# Shaping a minibinder against a bacterial FAD synthetase family protein

How do you grip a surface that mixes oily side chains with charged ones? A binder must cover the first kind without stranding the second away from water or a partner. That was the problem posed by our target, a FAD synthetase family protein from Paracoccaceae, or possibly one domain of it.

Target: MESLGKARDITRLHRDAPMLKAAVVTIGAFDGVHLGHQALVRGAQESARKRGLPLVVWTFDPPPKVFFGRATLLCTAHEKVERIASLGVDHLVLSHFDAAFRARTAQSFMADLQAMNPAEVWVGDDFRFGAMQAGDVDLLSRQFTVRMLDPVNCEKGERISSSRIRNLWRAGQYELCRTLLGWTDQFIYPEYEPAW

Starting minibinder, 82 residues: MKDFNDISNFKNKEAKKAFLDYLKAYDKAYAKARKYAREKREDPEDEELSEEEEEIYEKLDEKFDKAFDKAKEKIEKILKKE

Computed backbone of the complex, before any changes:
């Protein structure tokens, strides 16, 4: 059986948010594209399919926490693009987390988002945006229809998150990390690689 | 359609390789800069960059904006041959 993503096998890549007539948009750092991220993207995908609208995934490289030295990468930008595209996405916006992007106000970010005319915006409950993390889900909800999934938990009832996966990796629990990431043919690209 | 943003970029092997080569160079350069910044940073919760850090990232940003444009041109030339 072919997945919806395989059936289209087509993704348009953008550096900046495109102008669209309508879309369902999901936004996040998506570091590792773990099972929780995949659930969020698939939820947005299902809504987009029901609405007959394109699905946009808006992500950033590097993730803000990684840029500021608070976290290590779970995958390269290359792996992230491939993983997200494999989920069946019509538009992938990969914003470079450069000086101009970091200086954008929450209102400027929301203006870029509005240009895509989102029918729905799907984010995690801890999503922050704009300079100094001034934007949050409450602010976003004042202008957009925001959707959030319930937390995705493993079999032990614990939330799946990039932070948890990083902790498990440091503890040597590599098989569990792979299970929570959900990628069989892709490799974790930990900052522990000897390149430094 | 044969523009850079068209869906064919990931199906054409030469175009895909050109894009992946760009991404690999980008990943490597920024990982090196992040390691340097982590070694200098006194408070990991501080999001304010030093002048030195800003200069390093500004140079990388400029370099990789140019590299992106070159990769885009290369990819579009490859796609036109089809």
């Amino acid at each position: 059986m072919e997945s919806l993503g395989k059936a289209r096998d087509i993704t348009r890549l953008h550096r900046d948010a495109p102008m669209l007539k309508a879309a369902v948009v999901t936004i996040g750092a998506f570091d590792g594209v773990h099972l929780g991220h995949q659930a969020l993207v698939r939820g947005a995908q299902e809504s987009a399919r029901k609405r007959g609208l394109p699905l946009v995934v808006w992500t950033f490289d590097p993730p803000p926490k990684v840029f500021f030295g608070r976290a290590t990468l779970l995958c390269t930008a290359h792996e992230k693009v491939e993983r997200i595209a494999s989920l069946g996405v019509d538009h992938l916006v990969l914003s470079h987390f450069d000086a101009a992007f970091r200086a954008r106000t929450a209102q400027s970010f929301m203006a870029d988002l509005q240009a895509m005319n989102p029918a729905e915006v799907w984010v995690g409950d801890d999503f922050r945006f704009g300079a100094m993390q001034a934007g949050d889900v409450d602010l976003l909800s004042r202008q957009f229809t925001v959707r959030m999934l319930d937390p995705v938990n493993c079999e032990k009832g614990e939330r799946i998150s990039s932070s948890r996966i990083r902790n498990l990796w440091r503890a040597g629990q590599y098989e569990l990390c792979r299970t929570l990431l959900g990628w069989t043919d892709q490799f974790i690209y930990p900052e522990y690689e000897p390149a430094w | 359609m044969k523009d850079f943003n068209d869906i064919s970029n990931f199906k054409n092997k030469e175009a895909k390789k050109a894009f992946l080569d760009y991404l690999k160079a980008y990943d490597k350069a920024y990982a090196k800069a992040r390691k340097y910044a982590r070694e200098k940073r006194e408070d990991p919760e501080d999001e304010e960059l030093s002048e030195e850090e800003e200069e390093i990232y500004e140079k990388l940003d400029e370099k990789f904006d140019k590299a992106f444009d070159k990769a885009k041109e290369k990819i579009e030339k490859i796609l036109k041959k089809e």

Structures and binding effects alike were computed from models, not measured. Each step mutated the running best, initially the starting design, and was compared with it.

## Step 1: Phe19His, Lys35Gln, Glu47Arg, Tyr57Phe

On the binder, Phe19 rested against target Leu13, Lys35 against target Trp196, and Tyr57 against target Phe67, while loop residue Glu47 formed a salt bridge with target Arg70. Probably, these mutations left the binder holding less tightly, by prediction, and they were dropped.

No reliable pose emerged. Putting arginine opposite Arg70 would turn attraction into repulsion, although any of the mutations could have contributed.

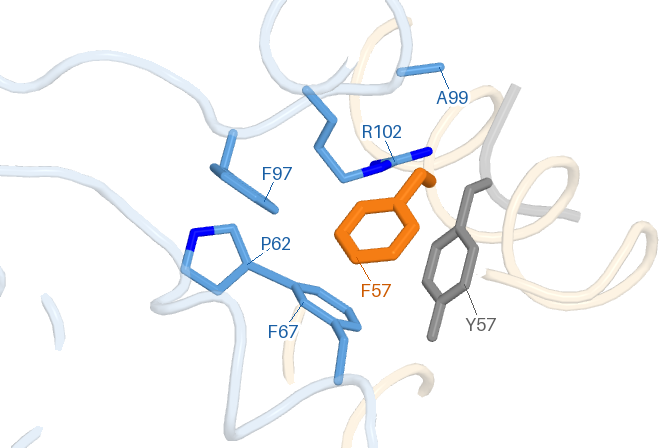
Tyr57Phe near target Phe67 and Phe97, with the old side chain gray, the new one orange and target residues blue. In every panel, a dashed line is a polar contact in that particular model; the description keeps to bonds found in a majority of the models.

## Step 2: Phe10Tyr, Asp46Ser

Phe10, in the binder's first helix, grazed target Leu13, and loop residue Asp46 had no lasting contact. Judged against the running best, the variant's predicted hold was looser, so it was set aside.

Its placement was uncertain, and such sparse contacts did not explain the loss.

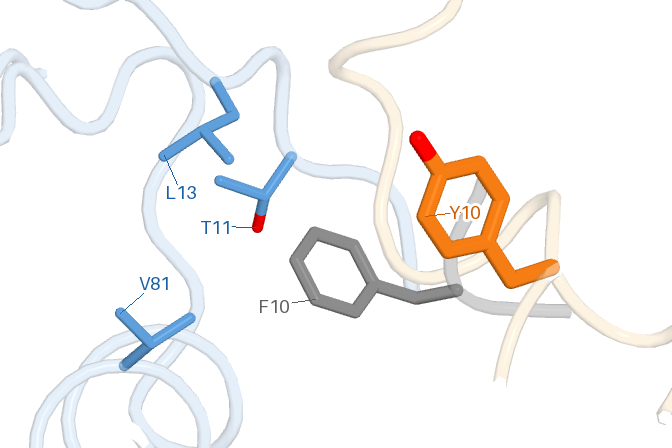
Phe10Tyr, laid onto the earlier pose, near target Thr11, Leu13 and Val81.

## Step 3: Lys2Ser, Asn5Ile

Near the binder's N-terminus, Lys2 had no steady partner, while strand residue Asn5 hydrogen-bonded to the backbone of target Leu13. The binder was changed at both positions, and what followed was a large predicted enhancement. This became the running best.

Ile5 now bonded to Leu13 backbone to backbone, and binder Phe4 settled against target Arg12 and His14. Isoleucine favors strands and may have steadied this segment, though Ser2, still without a partner, might share the credit.

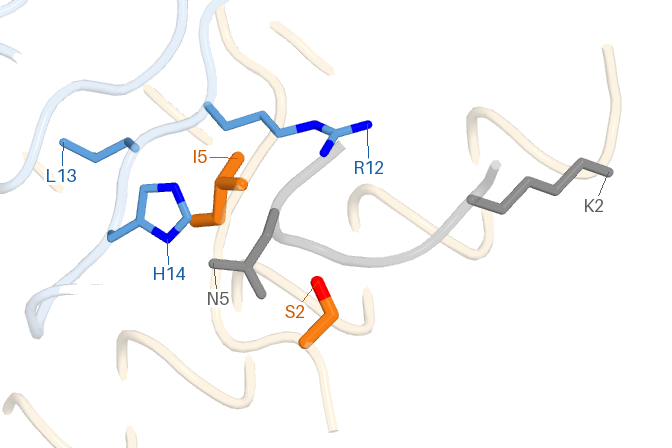
Asn5Ile and Lys2Ser, with target Arg12, Leu13 and His14.

## Step 4: Lys11Arg, Asp27Tyr, Lys28Met

Neither lysine held the target, but Asp27, in the binder's second helix, hydrogen-bonded to the backbone of target Ala77 and His78. When we made these mutations, predicted binding went down sharply, and they were discarded.

The model could not place the variant confidently. A small carboxylate suits exposed backbone NH groups at the start of a helix, a role tyrosine would struggle to fill.

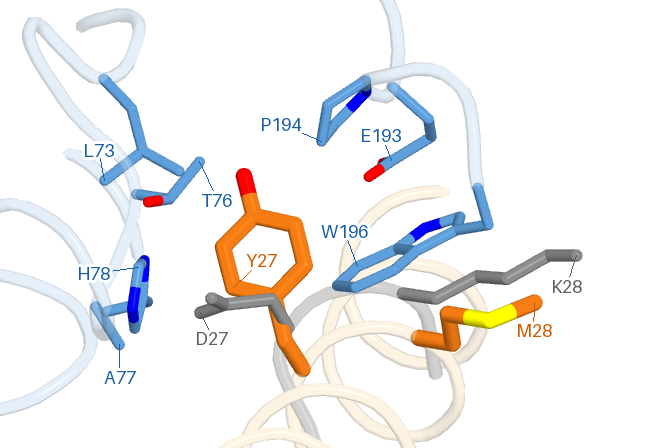
Asp27Tyr and Lys28Met, with target Thr76, Ala77 and His78.

## Step 5: Asp3Glu, Asp27Tyr

Binder Asp3 formed a salt bridge with target Arg15, and Asp27 retained its backbone hydrogen bonds. In all likelihood, the pair left the modelled binder holding far less tightly; the running best stood.

Again there was no dependable pose. Since Asp3Glu preserved the charge, suspicion fell on the recurring Asp27Tyr.

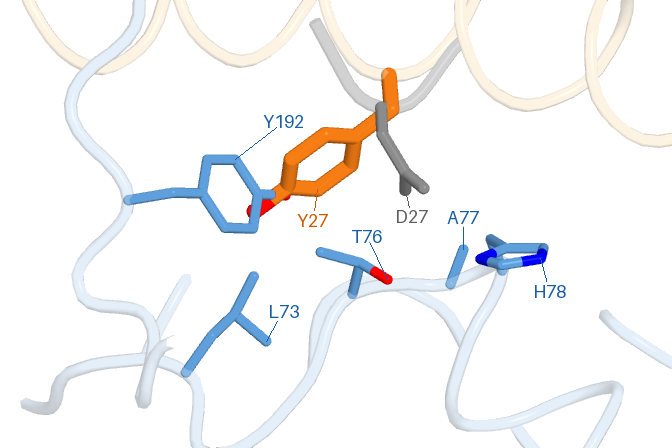
Asp27Tyr, laid onto the earlier pose, near target Thr76, Ala77 and His78.

## Step 6: Leu20Tyr

Leu20, in the binder's second helix, lay against target His78. Compared with the running best, the tyrosine variant's predicted hold was firmer, and we carried it forward.

Tyr20 met the same histidine. A flat ring may cover an imidazole better than leucine does, and this gain belonged to a single mutation.

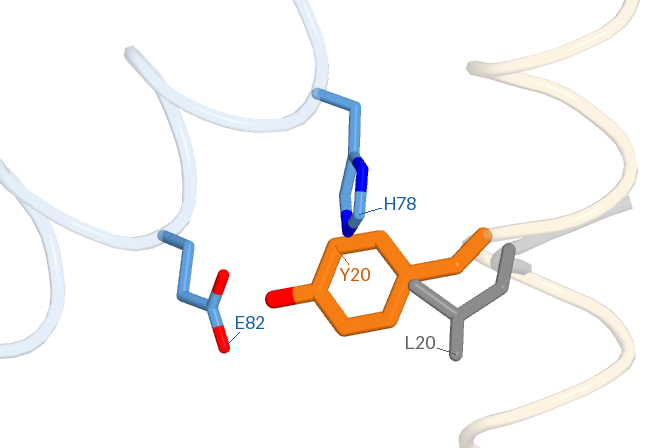
Leu20Tyr beside target His78 and Glu82.

## Step 7: Asp3Gly, Arg34Phe, Arg41Lys, Glu47Asp

Binder Asp3 now only brushed target residues 13 to 15. Arg34, in the second helix, lay on target Pro62, Val66 and Phe67; in the following loop, Arg41 grazed target Phe68 and Glu47 paired with target Arg70. With these changes came a predicted enhancement, and a new running best.

The pose shifted. Phe34 covered target Pro62, Val66 and Leu73, Lys41 hydrogen-bonded to the Phe68 backbone, Asp47 kept the salt bridge, and Gly3 made only light contact. Phenylalanine plausibly suited that oily patch better than arginine, but its contribution was not isolated.

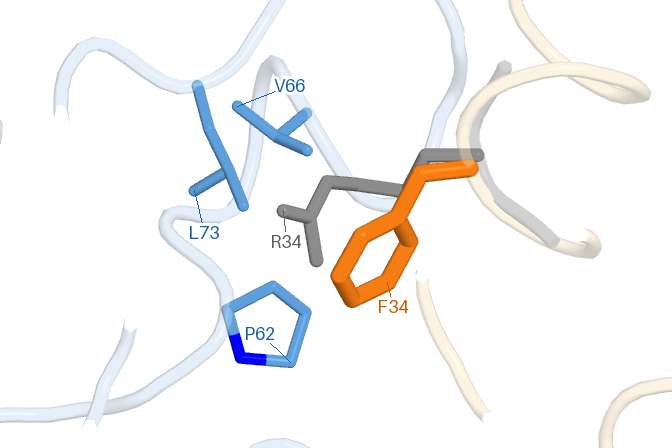
Arg34Phe, with the old binder laid onto the new pose, near target Pro62, Val66 and Leu73.

## Step 8: Asp6Phe, Asn9Phe, Glu76Lys

Asp6, in the binder's strand, skimmed target Thr11 and His91; helical Asn9 and Glu76 had no steady contacts. Once these mutations were made, computed binding fell steeply, and the variant was dropped.

Phe6 gained packing against target Leu4, Pro18, His91 and Val93, but the binder moved and Phe34 left target Pro62 and Val66. A local gain may have cost the fit elsewhere.

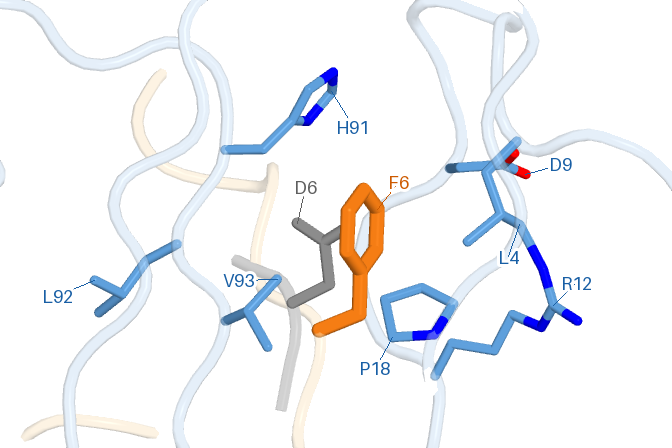
Asp6Phe among target Leu4, Pro18, His91 and Val93.

## Step 9: Asp27Tyr, Glu45Asp, Glu76Asp

Binder Asp27 now also hydrogen-bonded to target Thr76. Glu45 just reached target Arg70, and Glu76 had no regular partner. The mutations probably left the binder holding much less tightly, according to the prediction, and were not kept.

No trustworthy pose was found. Asp27Tyr was never tried alone, but the same collapse in different company strongly implicated it.

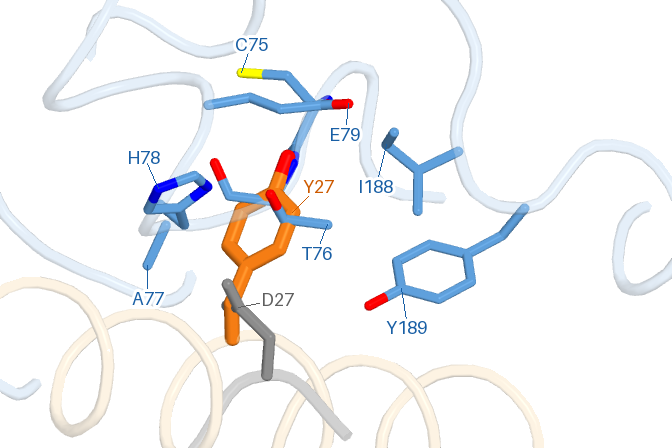
Asp27Tyr, laid onto the earlier pose, near target Thr76, Ala77 and His78.

## Step 10: Ser2Val, Asn9Asp, Phe10Pro

The backbone of binder Ser2 hydrogen-bonded to target Arg15, while Asn9 and Phe10 made no persistent contact. Against the running best, this variant's predicted hold was far looser, and we left it behind.

None of the new residues engaged the target, and in the shifted pose binder Phe34 lost target Pro62 and Leu73. Proline, lacking a backbone NH, may have distorted the first helix.

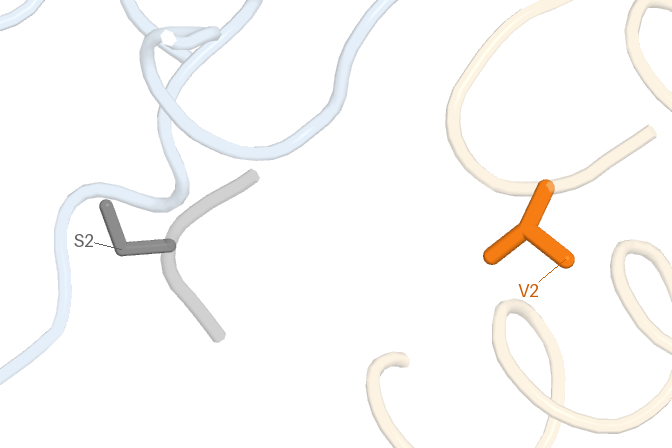
Ser2Val, with the old binder laid onto the new pose and no target residue close enough to draw.

## Step 11: Tyr26Ile, Ala31Val, Glu82Asp

In the binder's second helix, Tyr26 hydrogen-bonded to the backbone of target Asp61 and leaned on target Ala77 and His96, while Ala31 grazed target Tyr192. Terminal Glu82 was unengaged. What followed these changes was severe predicted impairment, so the running best stayed.

Ile26 kept only Ala77, Val31 made glancing contacts, and Phe34 came off its patch as the binder moved. Isoleucine has neither tyrosine's reach nor its hydroxyl, which may explain the loss.

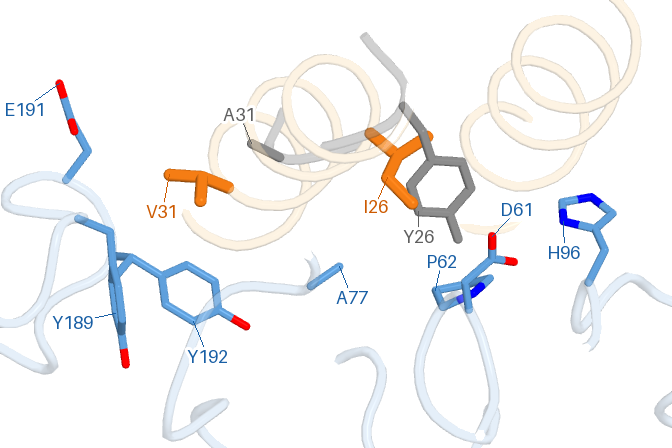
Tyr26Ile and Ala31Val, with target Asp61, Ala77, His96 and Tyr192.

## Step 12: Leu23Ser, Lys35Arg, Glu45Ser, Asp46Ser

Leu23, in the same helix, nestled against target Ala77, His78 and Val81. Binder Lys35 brushed target Tyr192, and both loop acids brushed target Arg70. When these mutations went in, predicted binding dropped greatly, and they were rejected.

Ser23 reached only His78, the other new residues held nothing, and binder Tyr20 and Lys24 slipped off that histidine. Serine was probably too small and polar here, though removing negative charge near Arg70 could also have mattered.

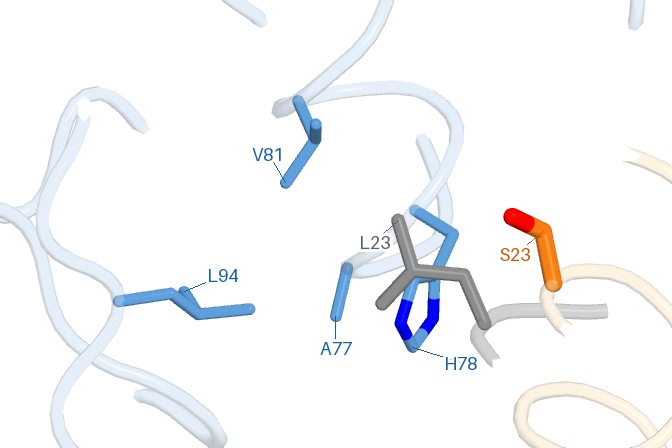
Leu23Ser near target Ala77, His78 and Val81.

## Step 13: Phe4Gln

Phe4, in the binder's strand, now sat on target Pro18 and Val93. Most likely, glutamine left the modelled binder holding far less tightly, and we kept the running best.

Gln4 lay instead against target Arg12 and His14, in an altered pose. This lone mutation suggested that a flexible amide could not replace the ring's nonpolar packing.

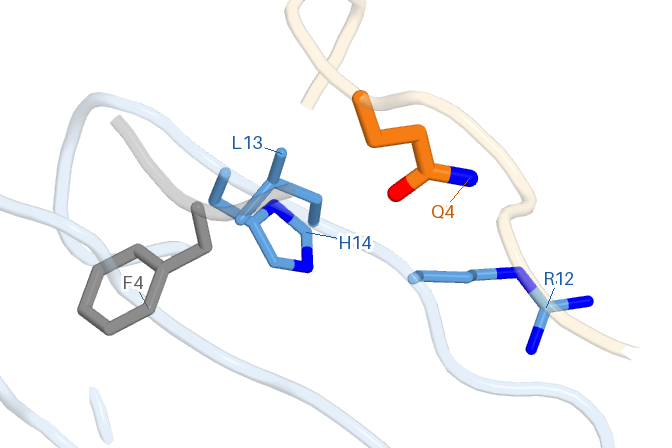
Phe4Gln, with the old binder laid onto the new pose, near target Arg12, Leu13 and His14.

## Step 14: Phe4Tyr, Asp46Ser, Glu76Lys

Again binder Phe4 began on target Pro18 and Val93, with Asp46 grazing target Arg70 and Glu76 unpartnered. Judged against the running best, the predicted hold was firmer, and this variant took over.

In a shifted pose, Tyr4 packed against target Asp16, Ala17, Pro18 and His91 and hydrogen-bonded to that histidine. Keeping the ring while adding a hydroxyl was the likeliest benefit, though not a proven one. Ser46 made only faint contact and Lys76 no steady one; both had appeared in losing variants, so a group's failure need not condemn each member.

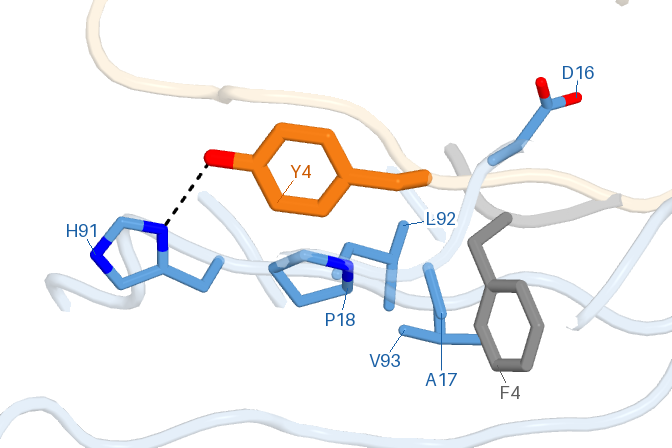
Phe4Tyr, with the old binder laid onto the new pose, near target Asp16, Pro18 and His91.

## Step 15: Leu49His, Glu62Asp

Binder loop residue Leu49 rested on target Phe67 and Phe68, while Glu62, in the third helix, had no stable contact. The binder was changed at both sites, and the predicted consequence was heavy impairment. Neither mutation was kept.

His49 hydrogen-bonded to the Phe67 backbone but gave up Phe68, and the shifted binder lost Tyr26's bond to target Asp61. A polar ring probably suited the phenylalanines less well than leucine had.

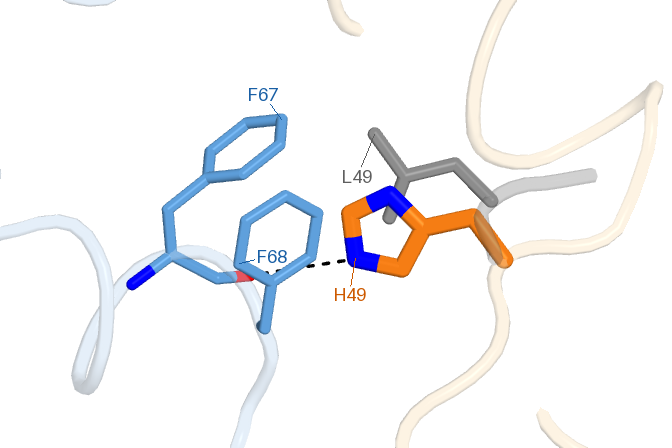
Leu49His beside target Phe67 and Phe68.

## What this target wants from a binder

The overall best came from step 14, retaining the mutations of steps 3, 6 and 7. Its interface was modelled with confidence, and its predicted binding far exceeded that of the start.

Final design: MSGYIDISNFKNKEAKKAFYDYLKAYDKAYAKAFKYAREKKEDPESDELSEEEEEIYEKLDEKFDKAFDKAKEKIKKILKKE

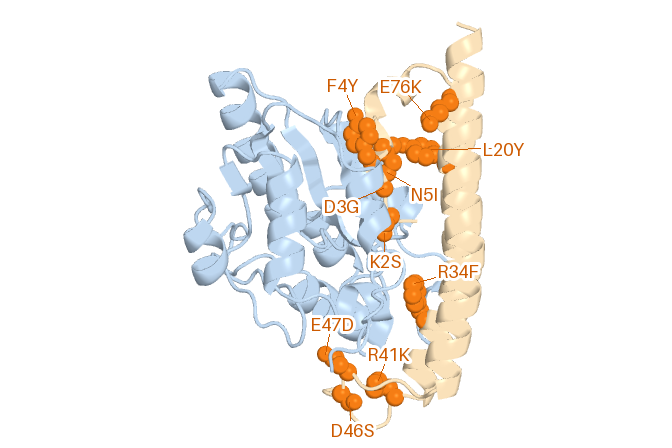
The final complex, with the target pale blue, the binder pale orange and side chains that differ from the start as orange spheres.

The predictions favored an N-terminal strand with an aromatic ring at binder position 4 and strand-forming isoleucine at 5. In the final model, this segment paired its backbone with target Leu92 and Leu94, while binder Ile7 packed against target Ala85, Val89 and Leu92.

Along the binder's second helix, they favored Tyr20 and hydrophobic Leu23 around target His78, Tyr26 bonding to target Asp61 and His96, a small carboxylate at 27 for target Thr76 through His78, and Phe34 on target Pro62, Val66 and Leu73. In the loop, they favored an acid at 47 facing target Arg70 and leucine at 49 against target Phe67 and Phe68.

They argued against glutamine at binder position 4 and, less directly, tyrosine at 27, isoleucine at 26, polar residues at 23 or 49, positive charge at 47, and new contacts bought by pulling Phe34 off its patch.